Antibody mutations at the interface with KhpA

The target is the bacterial RNA-binding protein KhpA.

Target sequence: MKELIEYIAASLVDDPTQVRVRQEWVGGKARLELWVAKEDMGRIIGKSGRVANAMRVLLRVAAAREGKQATLDVMEPR

Starting antibody Fv, with heavy and light chains each numbered sequentially: VH: EVQLQQSGADLVKPGASVKLSCTASGFTSTFGIIHWVKQRPEQGLEWIGRIRLDTGYTKYDPKFQGKATITTDTSSNTAYLQLSSLTSEDTAVYYCASLVLDPDGLKDYWGQGTSVTVSS VL: DIQMTQSPASLSASVGETVTITCRASGNIRSFLAWYQQKQGKSPQLLVYSASLLADGVPSRFSGSGSGTQYSLKINSLQPEDFGSYYCQHIYGTSPTFGGGTKLEIK

The predicted pose of the binder on its target:
């Protein structure tokens, strides 16, 4: 799950070196947190959030294959 | 079902330009990115660049800046690769490709390739 | 710029054998690496992404491994349909770069 989101995010951004994903377990669900460069936020979110939502759908499908639930948060840059 | 259909083979003269097309069908354009890849005869793969179909936003390999221009027509779900100032080094098969979510995981789709031959 | 060095350039093996193809990156690419198969006369096809994750529909006899600068593709129990060329690609940097390729010939 983490590696899937990292790869997709890296493929979408201009600076893949700043792509970071942290995965934590909260109440039996996986919480994935995604960081990208400040300049890449628009590319990751997309118009009306469509790109971020596509990644959430992909994560949900991947998690379901493992019998799990997962959420994705796109974190604010520093 | 996702398909990427590329334009037909082209024989062109040095110094001319050529414009190749790649039409996507059968997917929702969830990511909507078309990549272009070059393969010279008996050689490996070279990434040229990519375009987002919904915005026209592009990124290029520095080697192809000035050589390649990638554009899109969102009404027909088509990406274009234009190659300018053709030389024998541009003789190659050119592929388009995209990443797509399938129910069972990440999958790529490739066009069939377009052969460009540059000869005097 | 991160360069990929892929080895071997060519490899012959018999059906049923296990082979390993390697890629070395000139700098740490954090497992942002893919493996592609290209059968003769065909378009490339993704086998592995993120160094170790199989793409949809790829048989389990394929496996990827590695981290940092060293990565491998392993093919267990070679089948006749595995003949072709294999390429690694990083997507960590200004421009994705392919390795030089490995031509796999089945004896």
């Amino acid at each position: 799950m983490k590696e899937l989101i990292e790869y997709i995010a890296a493929s979408l951004v201009d600076d893949p070196t700043q792509v970071r994903v942290r995965q934590e377990w909260v109440g039996g669900k996986a919480r994935l947190e995604l960081w990208v460069a400040k300049e890449d936020m628009g590319r990751i979110i997309g118009k009306s959030g469509r790109v971020a939502n596509a990644m959430r759908v992909l994560l949900r499908v991947a998690a379901a294959r493992e019998g799990k639930q997962a959420t994705l948060d796109v974190m604010e840059p520093r | 079902e996702v398909q990427l259909q590329q334009s037909g083979a082209d024989l062109v003269k040095p110094g001319a330009s050529v414009k190749l097309s790649c039409t996507a069908s059968g997917f929702t354009s969830t990511f909507g990115i078309i990549h272009w890849v070059k393969q010279r005869p008996e050689q490996g793969l070279e990434w040229i660049g990519r375009i987002r179909l919904d915005t026209g936003y592009t990124k290029y390999d520095p080697k192809f800046q000035g050589k390649a221009t990638i554009t899109t027509d969102t009404s027909s779900n088509t990406a274009y690769l234009q190659l300018s100032s053709l030389t024998s080094e541009d003789t190659a098969v050119y592929y388009c490709a995209s990443l797509v979510l399938d129910p069972d995981g990440l999958k790529d789709y490739w066009g069939q390739g377009t052969s460009v031959t540059v000869s005097s | 710029d991160i360069q990929m060095t892929q080895s071997p350039a060519s490899l012959s093996a018999s059906v049923g054998e296990t082979v390993t193809i390697t890629c070395r990156a000139s700098g740490n690419i954090r497992s942002f690496l893919a493996w592609y198969q290209q059968k003769q006369g065909k378009s490339p096809q993704l086998l592995v992404y993120s160094a170790s994750l199989l793409a949809d529909g790829v048989p389990s006899r394929f496996s990827g491994s590695g981290s940092g600068t060293q990565y491998s593709l392993k093919i267990n129990s070679l089948q006749p349909e595995d003949f072709g060329s294999y390429y690694c690609q990083h997507i960590y940097g200004t421009s994705p770069t392919f390795g030089g390729g490995t031509k796999l010939e089945i004896k």

Every structure and binding effect described here is computed, not measured.

1. The first mutant makes heavy T30->D and heavy D102->S in the starting design, the initial baseline. The CDR-H1 threonine rests on target A54; the CDR-H3 aspartate has no steady contact. Is the pair predicted to be affinity-enhancing, affinity-reducing or affinity-neutral? Affinity-enhancing, and it becomes the baseline. Heavy D30 forms a salt bridge with target R50, and heavy S102 grazes target L58. Either the charge pairing or the removal of an acid near a hydrophobic surface could explain the gain.

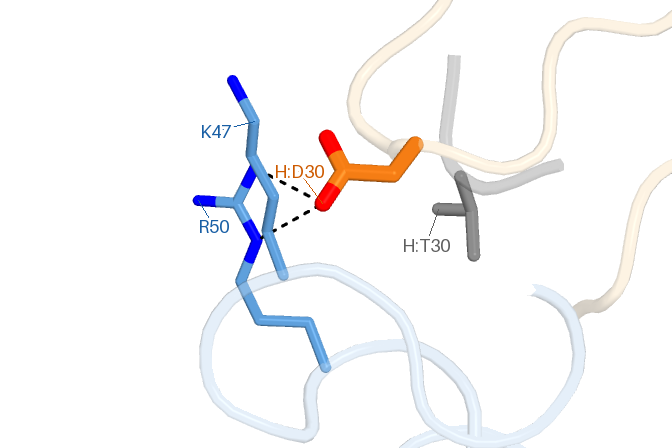
Heavy T30->D near target K47 and R50, with the old binder laid onto the new pose (old side chain gray, new orange, target residues blue). Only one of the repeated predictions is pictured each time, with dashes for its possible hydrogen bonds; some don't hold up in repeat predictions, and the text doesn't count them.

2. Light Y49->L replaces a framework ring lying against target L4 and Y7, while light I91->G removes a CDR-L3 side chain touching target Y7, A10 and S11. Is this a stronger or weaker predicted binder than the baseline? A far weaker one, and it is dropped. Light L49 keeps only target Y7, and light G91 merely brushes target P16. Lost hydrophobic packing at either position is the likely cost.

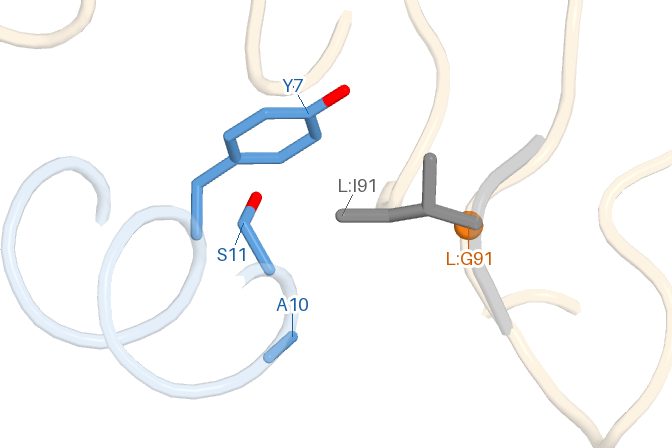
Light I91->G with target Y7, A10 and S11.

3. Heavy S29->F in CDR-H1 and heavy T55->D in CDR-H2 change residues with no steady target contact. Does this mutant outperform the baseline in predicted binding? No, they perform alike, and the baseline stays. Neither new side chain engages the target, which probably explains why the added bulk and charge matter little.

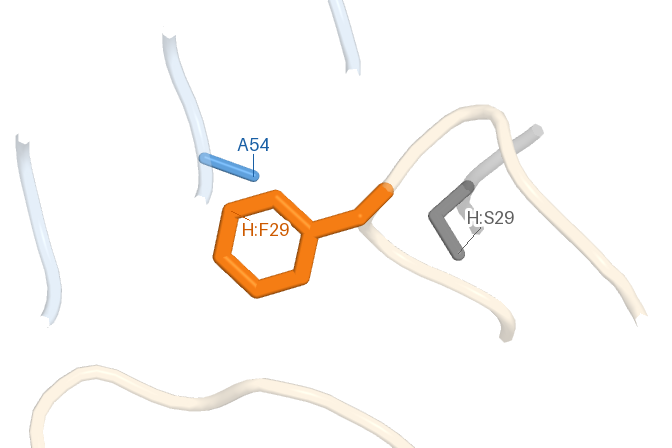
Heavy S29->F with target A54.

4. Heavy G105->Y enlarges a CDR-H3 residue that skims target L58, and light F32->N replaces a CDR-L1 ring seated on target E6, A10 and P16. Is predicted affinity enhanced, reduced or unchanged? Reduced, so neither mutation is kept. Heavy Y105 still only skims target L58, light N32 hardly reaches target E6 and A10, and heavy D104 loses its salt bridge to target R65. A small polar amide probably covers the ring's patch poorly, though the tyrosine may share the blame.

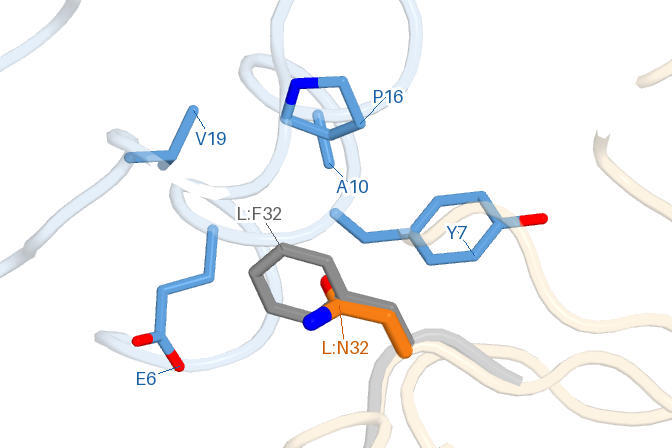
Light F32->N with target E6, Y7, A10, P16 and V19.

5. Heavy D30->Y replaces the acid paired with target R50, and heavy G105->V adds a branched side chain at the edge of target L58. Which better describes the modelled mutant, a stronger binder or a weaker one? A stronger binder, and it becomes the baseline. Heavy Y30 lies against target R50 and V51, while heavy V105 remains marginal. Heavy L99 takes over target Y7 from heavy L106, and heavy D104 loses its salt bridge. Aromatic packing, a resettled CDR-H3 or both may account for the gain.

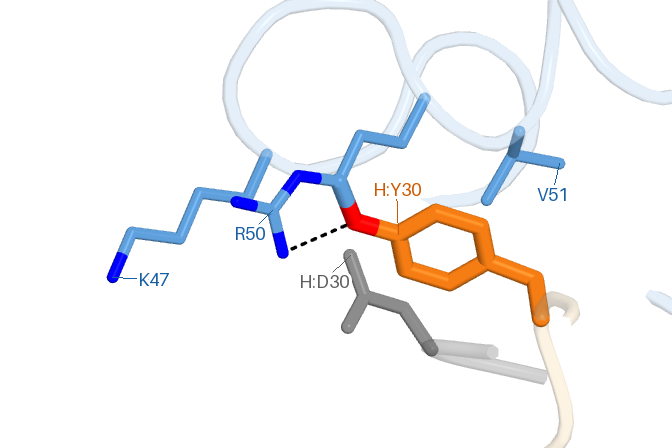
Heavy D30->Y with target K47, R50 and V51.

6. Heavy P103->E replaces a CDR-H3 proline grazing target V57 and L58, and heavy V105->G removes the valine beside that same leucine. Is this mutant expected to outperform the baseline? No, it underperforms by a wide margin and is discarded. Heavy E103 meets target V57, but heavy L99 leaves target Y7 and heavy Y30 leaves target R50. Losing proline while restoring glycine may make the loop too flexible.

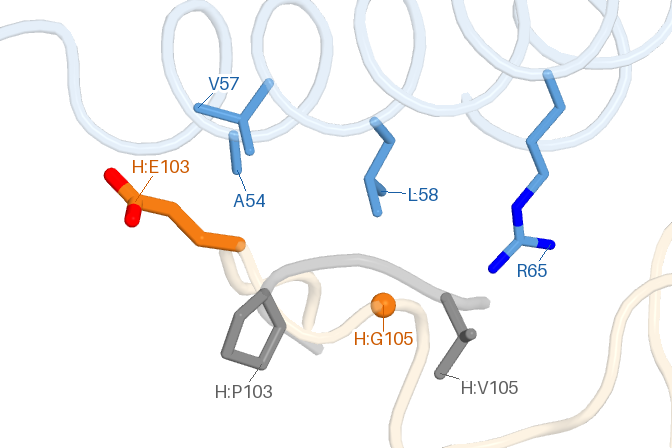
Heavy P103->E and heavy V105->G with target A54, V57, L58 and R65.

7. Heavy P103->E now comes with light G93->I in CDR-L3. The proline lightly touches target V57 and L58, and the glycine target P16 and T17. Is the pair computed to be affinity-enhancing, affinity-reducing or affinity-neutral? Affinity-reducing, so the baseline stands. Neither new residue holds a contact, and among other shifts light F32 loses target V19. Isoleucine may disturb a backbone shape that glycine allows, although its effect is not isolated.

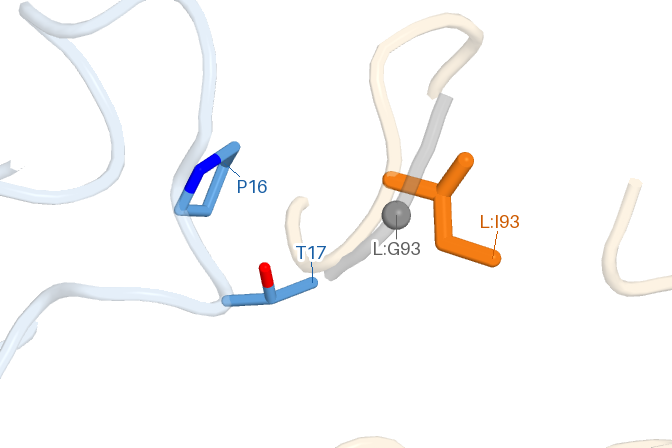
Light G93->I with target P16 and T17.

8. Heavy R52->Y accompanies heavy P103->E, at the fringe of target V57 and L58. The CDR-H2 arginine hydrogen-bonds to the target L12 backbone, pairs with target D14 and lies against the like-charged target R43. Is the predicted binder stronger or weaker? Neither; it binds equivalently and is not adopted. Heavy Y52 keeps the hydrogen bond and rests on target L12 and R43, while heavy E103 finds no partner. Relief from repulsion may offset the lost salt bridge.

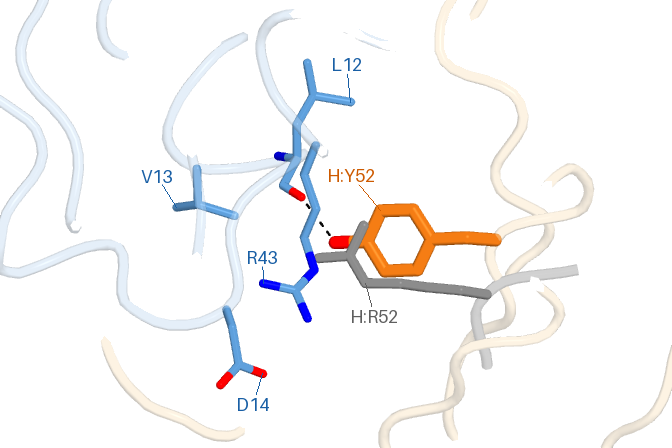
Heavy R52->Y with target L12, V13, D14 and R43.

9. Heavy F31->D changes a CDR-H1 residue with no steady contact in this baseline, and light F32->L replaces the ring covering target E6, A10, P16 and V19. Does the mutant outperform the baseline in modelled binding? No, they perform alike, and nothing is carried forward. Heavy D31 stays unengaged, while light L32 sits on target E6, Y7 and A10. Leucine seems to preserve enough nonpolar contact where asparagine may not.

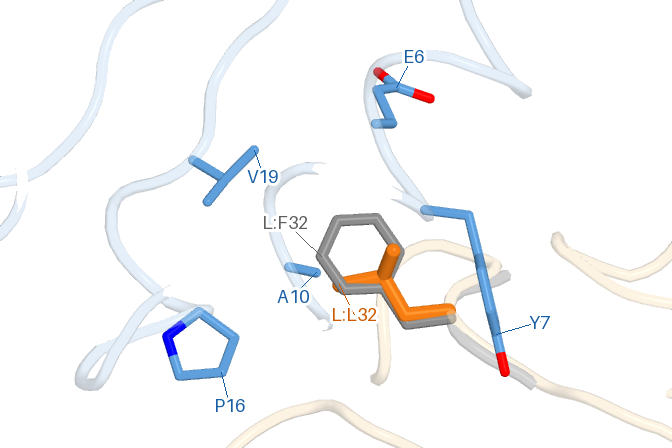
Light F32->L with target E6, Y7, A10, P16 and V19.

10. Heavy R52->S shortens the residue engaging target L12, D14 and R43, and heavy P103->Y replaces the proline near target V57 and L58. Does predicted affinity rise, fall or hold? It falls, and the mutant is set aside. Neither new side chain makes steady contact. Serine is probably too short to supply the hydrogen bond and packing that arginine and tyrosine offer at heavy 52, though heavy Y103 may also contribute.

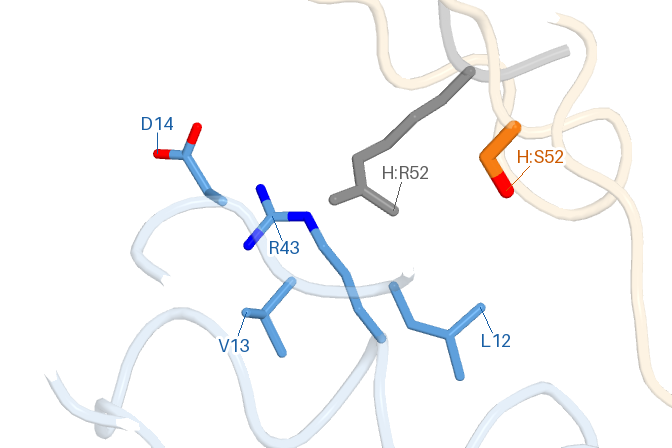
Heavy R52->S with target L12, V13, D14 and R43.

11. Heavy R50->Y replaces a CDR-H2 arginine that bonds to the target V13 backbone and pairs with target D14. Light F32->L again replaces the ring over target E6, A10, P16 and V19. Is this a stronger or weaker predicted binder? Neither; it is equivalent, and the baseline remains. Heavy Y50 only brushes target D14, light L32 retains target A10, and light R30 loses its salt bridge to target E6. The contacts do not readily explain why these losses are tolerated.

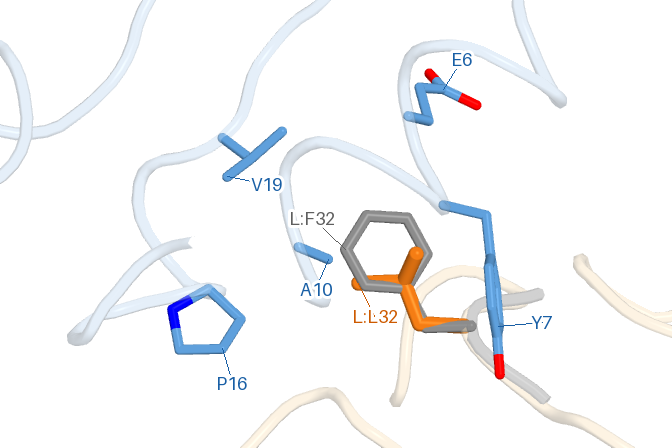
Light F32->L with target E6, Y7, A10, P16 and V19.

12. Heavy D104->S changes a CDR-H3 acid loosely touching target L58, V61 and R65, and light Y92->S replaces a CDR-L3 ring resting on target P16 and T17. Is the mutant predicted to outperform the baseline? No, it underperforms greatly and is dropped. Both serines make only glancing contact with the same neighbours. Since the tyrosine has the firmer contact to lose, and aromatic rings fit well against proline, its removal is the likelier cause.

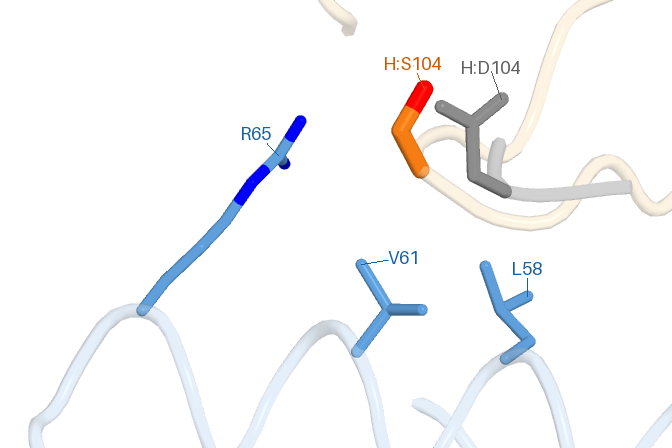
Heavy D104->S with target L58, V61 and R65.

13. Heavy Y57->R changes a CDR-H2 ring against target D14, and light L53->K changes a CDR-L2 leucine against target E3 and L4. Is the expected effect affinity-enhancing, affinity-reducing or affinity-neutral? Affinity-reducing, so neither is retained. Heavy R57 gains a salt bridge with target D14 but presses against target R43, while light K53 loses target L4. Charge repulsion and lost hydrophobic contact plausibly outweigh the new pairing.

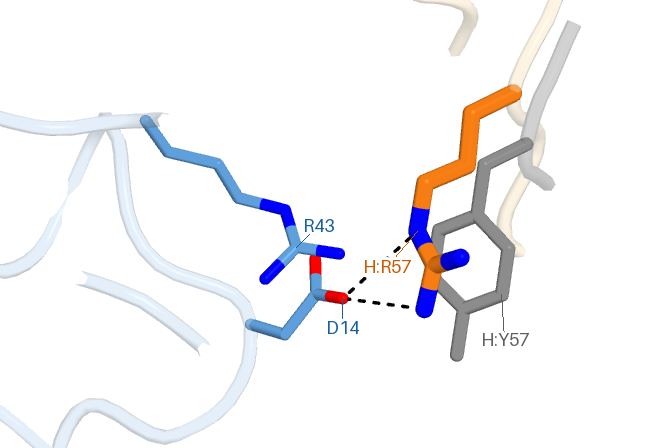
Heavy Y57->R with target D14 and R43.

14. Light L53->I reshapes the side chain on target E3 and L4, and light G93->I replaces the glycine skirting target P16 and T17. Is the computed binder stronger or weaker than the baseline? Weaker, and it is not kept. Light I53 preserves the leucine's contacts, light I93 just reaches target T17, and heavy Y30 and heavy L99 lose their packing. Both mutants carrying light I93 decline, suggesting that glycine suits that position.

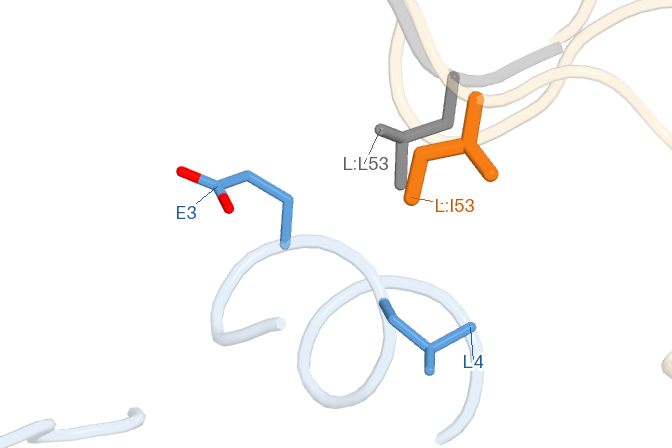
Light L53->I with target E3 and L4.

15. Light L53->F enlarges the residue on target E3 and L4, while light I91->A trims the one on target Y7, A10 and S11. Does this mutant outperform the baseline in predicted binding? No, it falls far short and is discarded. Light F53 meets target L4 and A62, but light A91 scarcely reaches target Y7. As with glycine at light 91, too little side chain probably remains to fill the space, though the phenylalanine could also interfere.

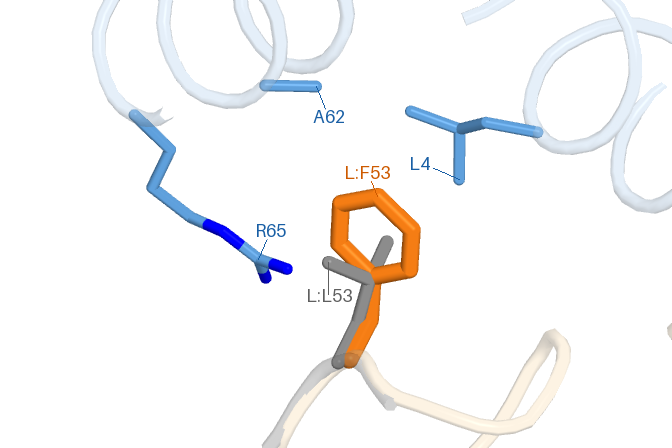
Light L53->F near target L4, A62 and R65, with the old binder laid onto the new pose.

16. Heavy L101->V shortens a CDR-H3 leucine nestled among target I8, A54, M55 and L58, and heavy P103->E replaces the proline bordering target V57 and L58. Is modelled affinity enhanced, reduced or unchanged? About unchanged, so the baseline stays. Heavy V101 retains target A54 and L58, and heavy E103 has no steady contact. Heavy F31 now reaches target I8 and L12, perhaps compensating for the smaller valine.

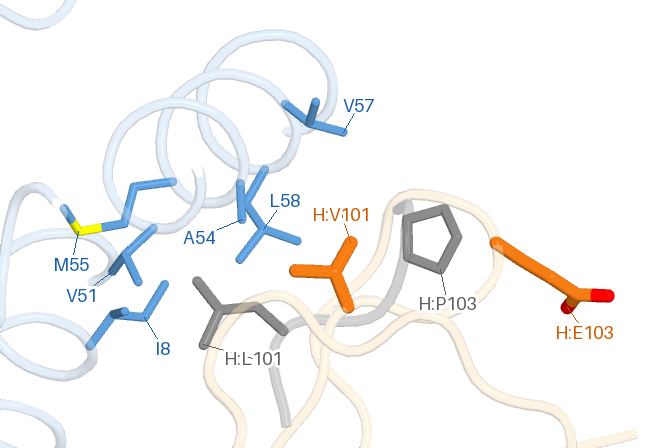
Heavy L101->V and heavy P103->E with target I8, V51, A54, M55, V57 and L58.

17. Heavy R50->K changes the arginine bound to target V13 and D14. Light R30->D reverses the charge of a CDR-L1 residue that pairs with target E6, bonds to the target V19 backbone and leans on target R20. Is the predicted binder stronger or weaker? Much weaker, and it is rejected. Heavy K50 keeps the backbone bond but not the salt bridge, and light D30 disengages. Because tyrosine is tolerated at heavy 50, the likelier culprit is the short aspartate, which target E6 may repel.

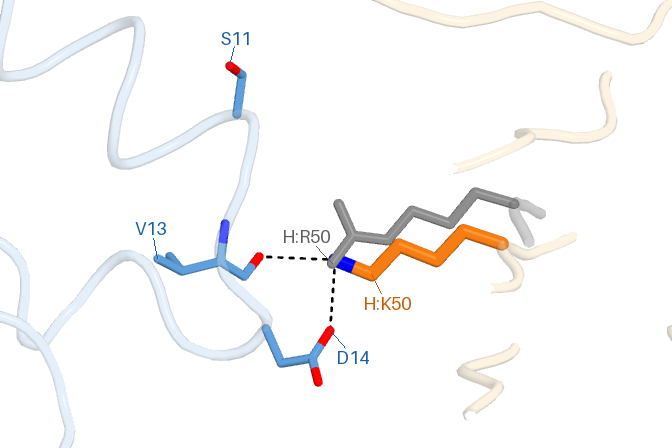
Heavy R50->K with target S11, V13 and D14.

18. Light Y49->L and light Y92->G replace the rings on target L4 and Y7 and on target P16 and T17, respectively. Is the mutant expected to outperform the baseline? No, it underperforms severely, leaving the baseline in place. Light L49 holds only target Y7, light G92 makes faint contact, and light F32 loses target P16. Lost aromatic coverage is the probable cause, but the two mutations' shares cannot be separated.

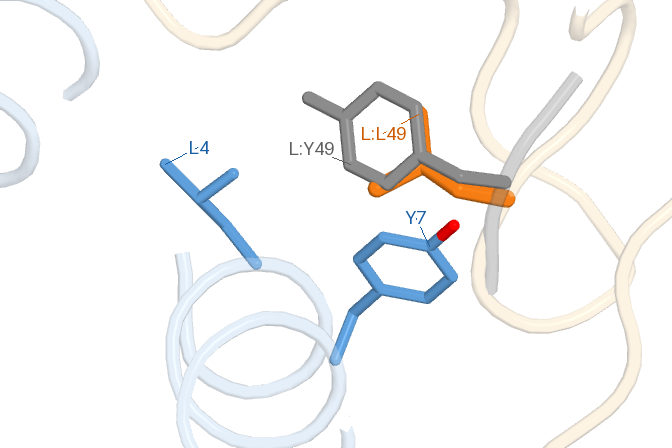
Light Y49->L with target L4 and Y7.

The best design overall is mutant 5, which carries heavy T30->Y, heavy D102->S and heavy G105->V relative to the start. It is predicted to bind better than the starting antibody, with a confidently modelled interface.

Final sequence: VH: EVQLQQSGADLVKPGASVKLSCTASGFTSYFGIIHWVKQRPEQGLEWIGRIRLDTGYTKYDPKFQGKATITTDTSSNTAYLQLSSLTSEDTAVYYCASLVLSPDVLKDYWGQGTSVTVSS VL: DIQMTQSPASLSASVGETVTITCRASGNIRSFLAWYQQKQGKSPQLLVYSASLLADGVPSRFSGSGSGTQYSLKINSLQPEDFGSYYCQHIYGTSPTFGGGTKLEIK

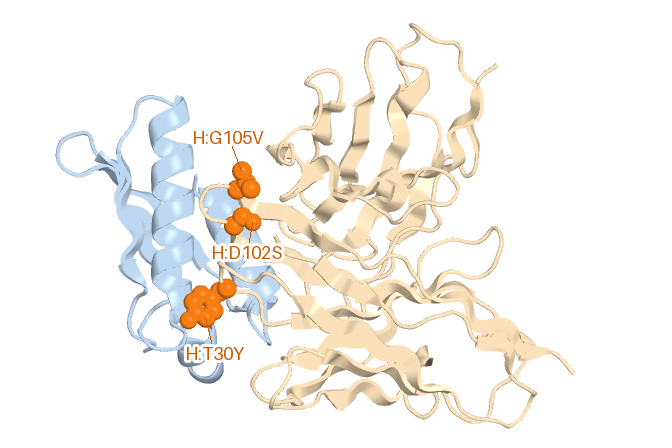
The whole final complex, with the target pale blue, the binder pale orange and the side chains that differ from the start as orange spheres.

Because the mutations come in pairs, preferences at single positions are inferences. In the light chain, the predictions favor hydrophobic bulk: light I91 against target Y7, A10 and S11, light Y92 on target P16 and T17, and light Y49 and light L53 over target L4. They also favor phenylalanine or leucine at light 32, glycine at light 93 and arginine at light 30, although that arginine's salt bridge appears dispensable.

In the heavy chain, they favor tyrosine at 30 against target R50 and V51, a long hydrogen-bond donor such as arginine or tyrosine at 52, and leucine or valine at 101 against target A54 and L58, with heavy S102 and heavy V105 in the same loop. Heavy positions 29, 31 and 55 appear tolerant. The changes to avoid, on these predictions, are small residues at light 91, light 92 or heavy 52, an acid at light 30, extra positive charge beside target R43, and removing heavy P103 and heavy V105 together.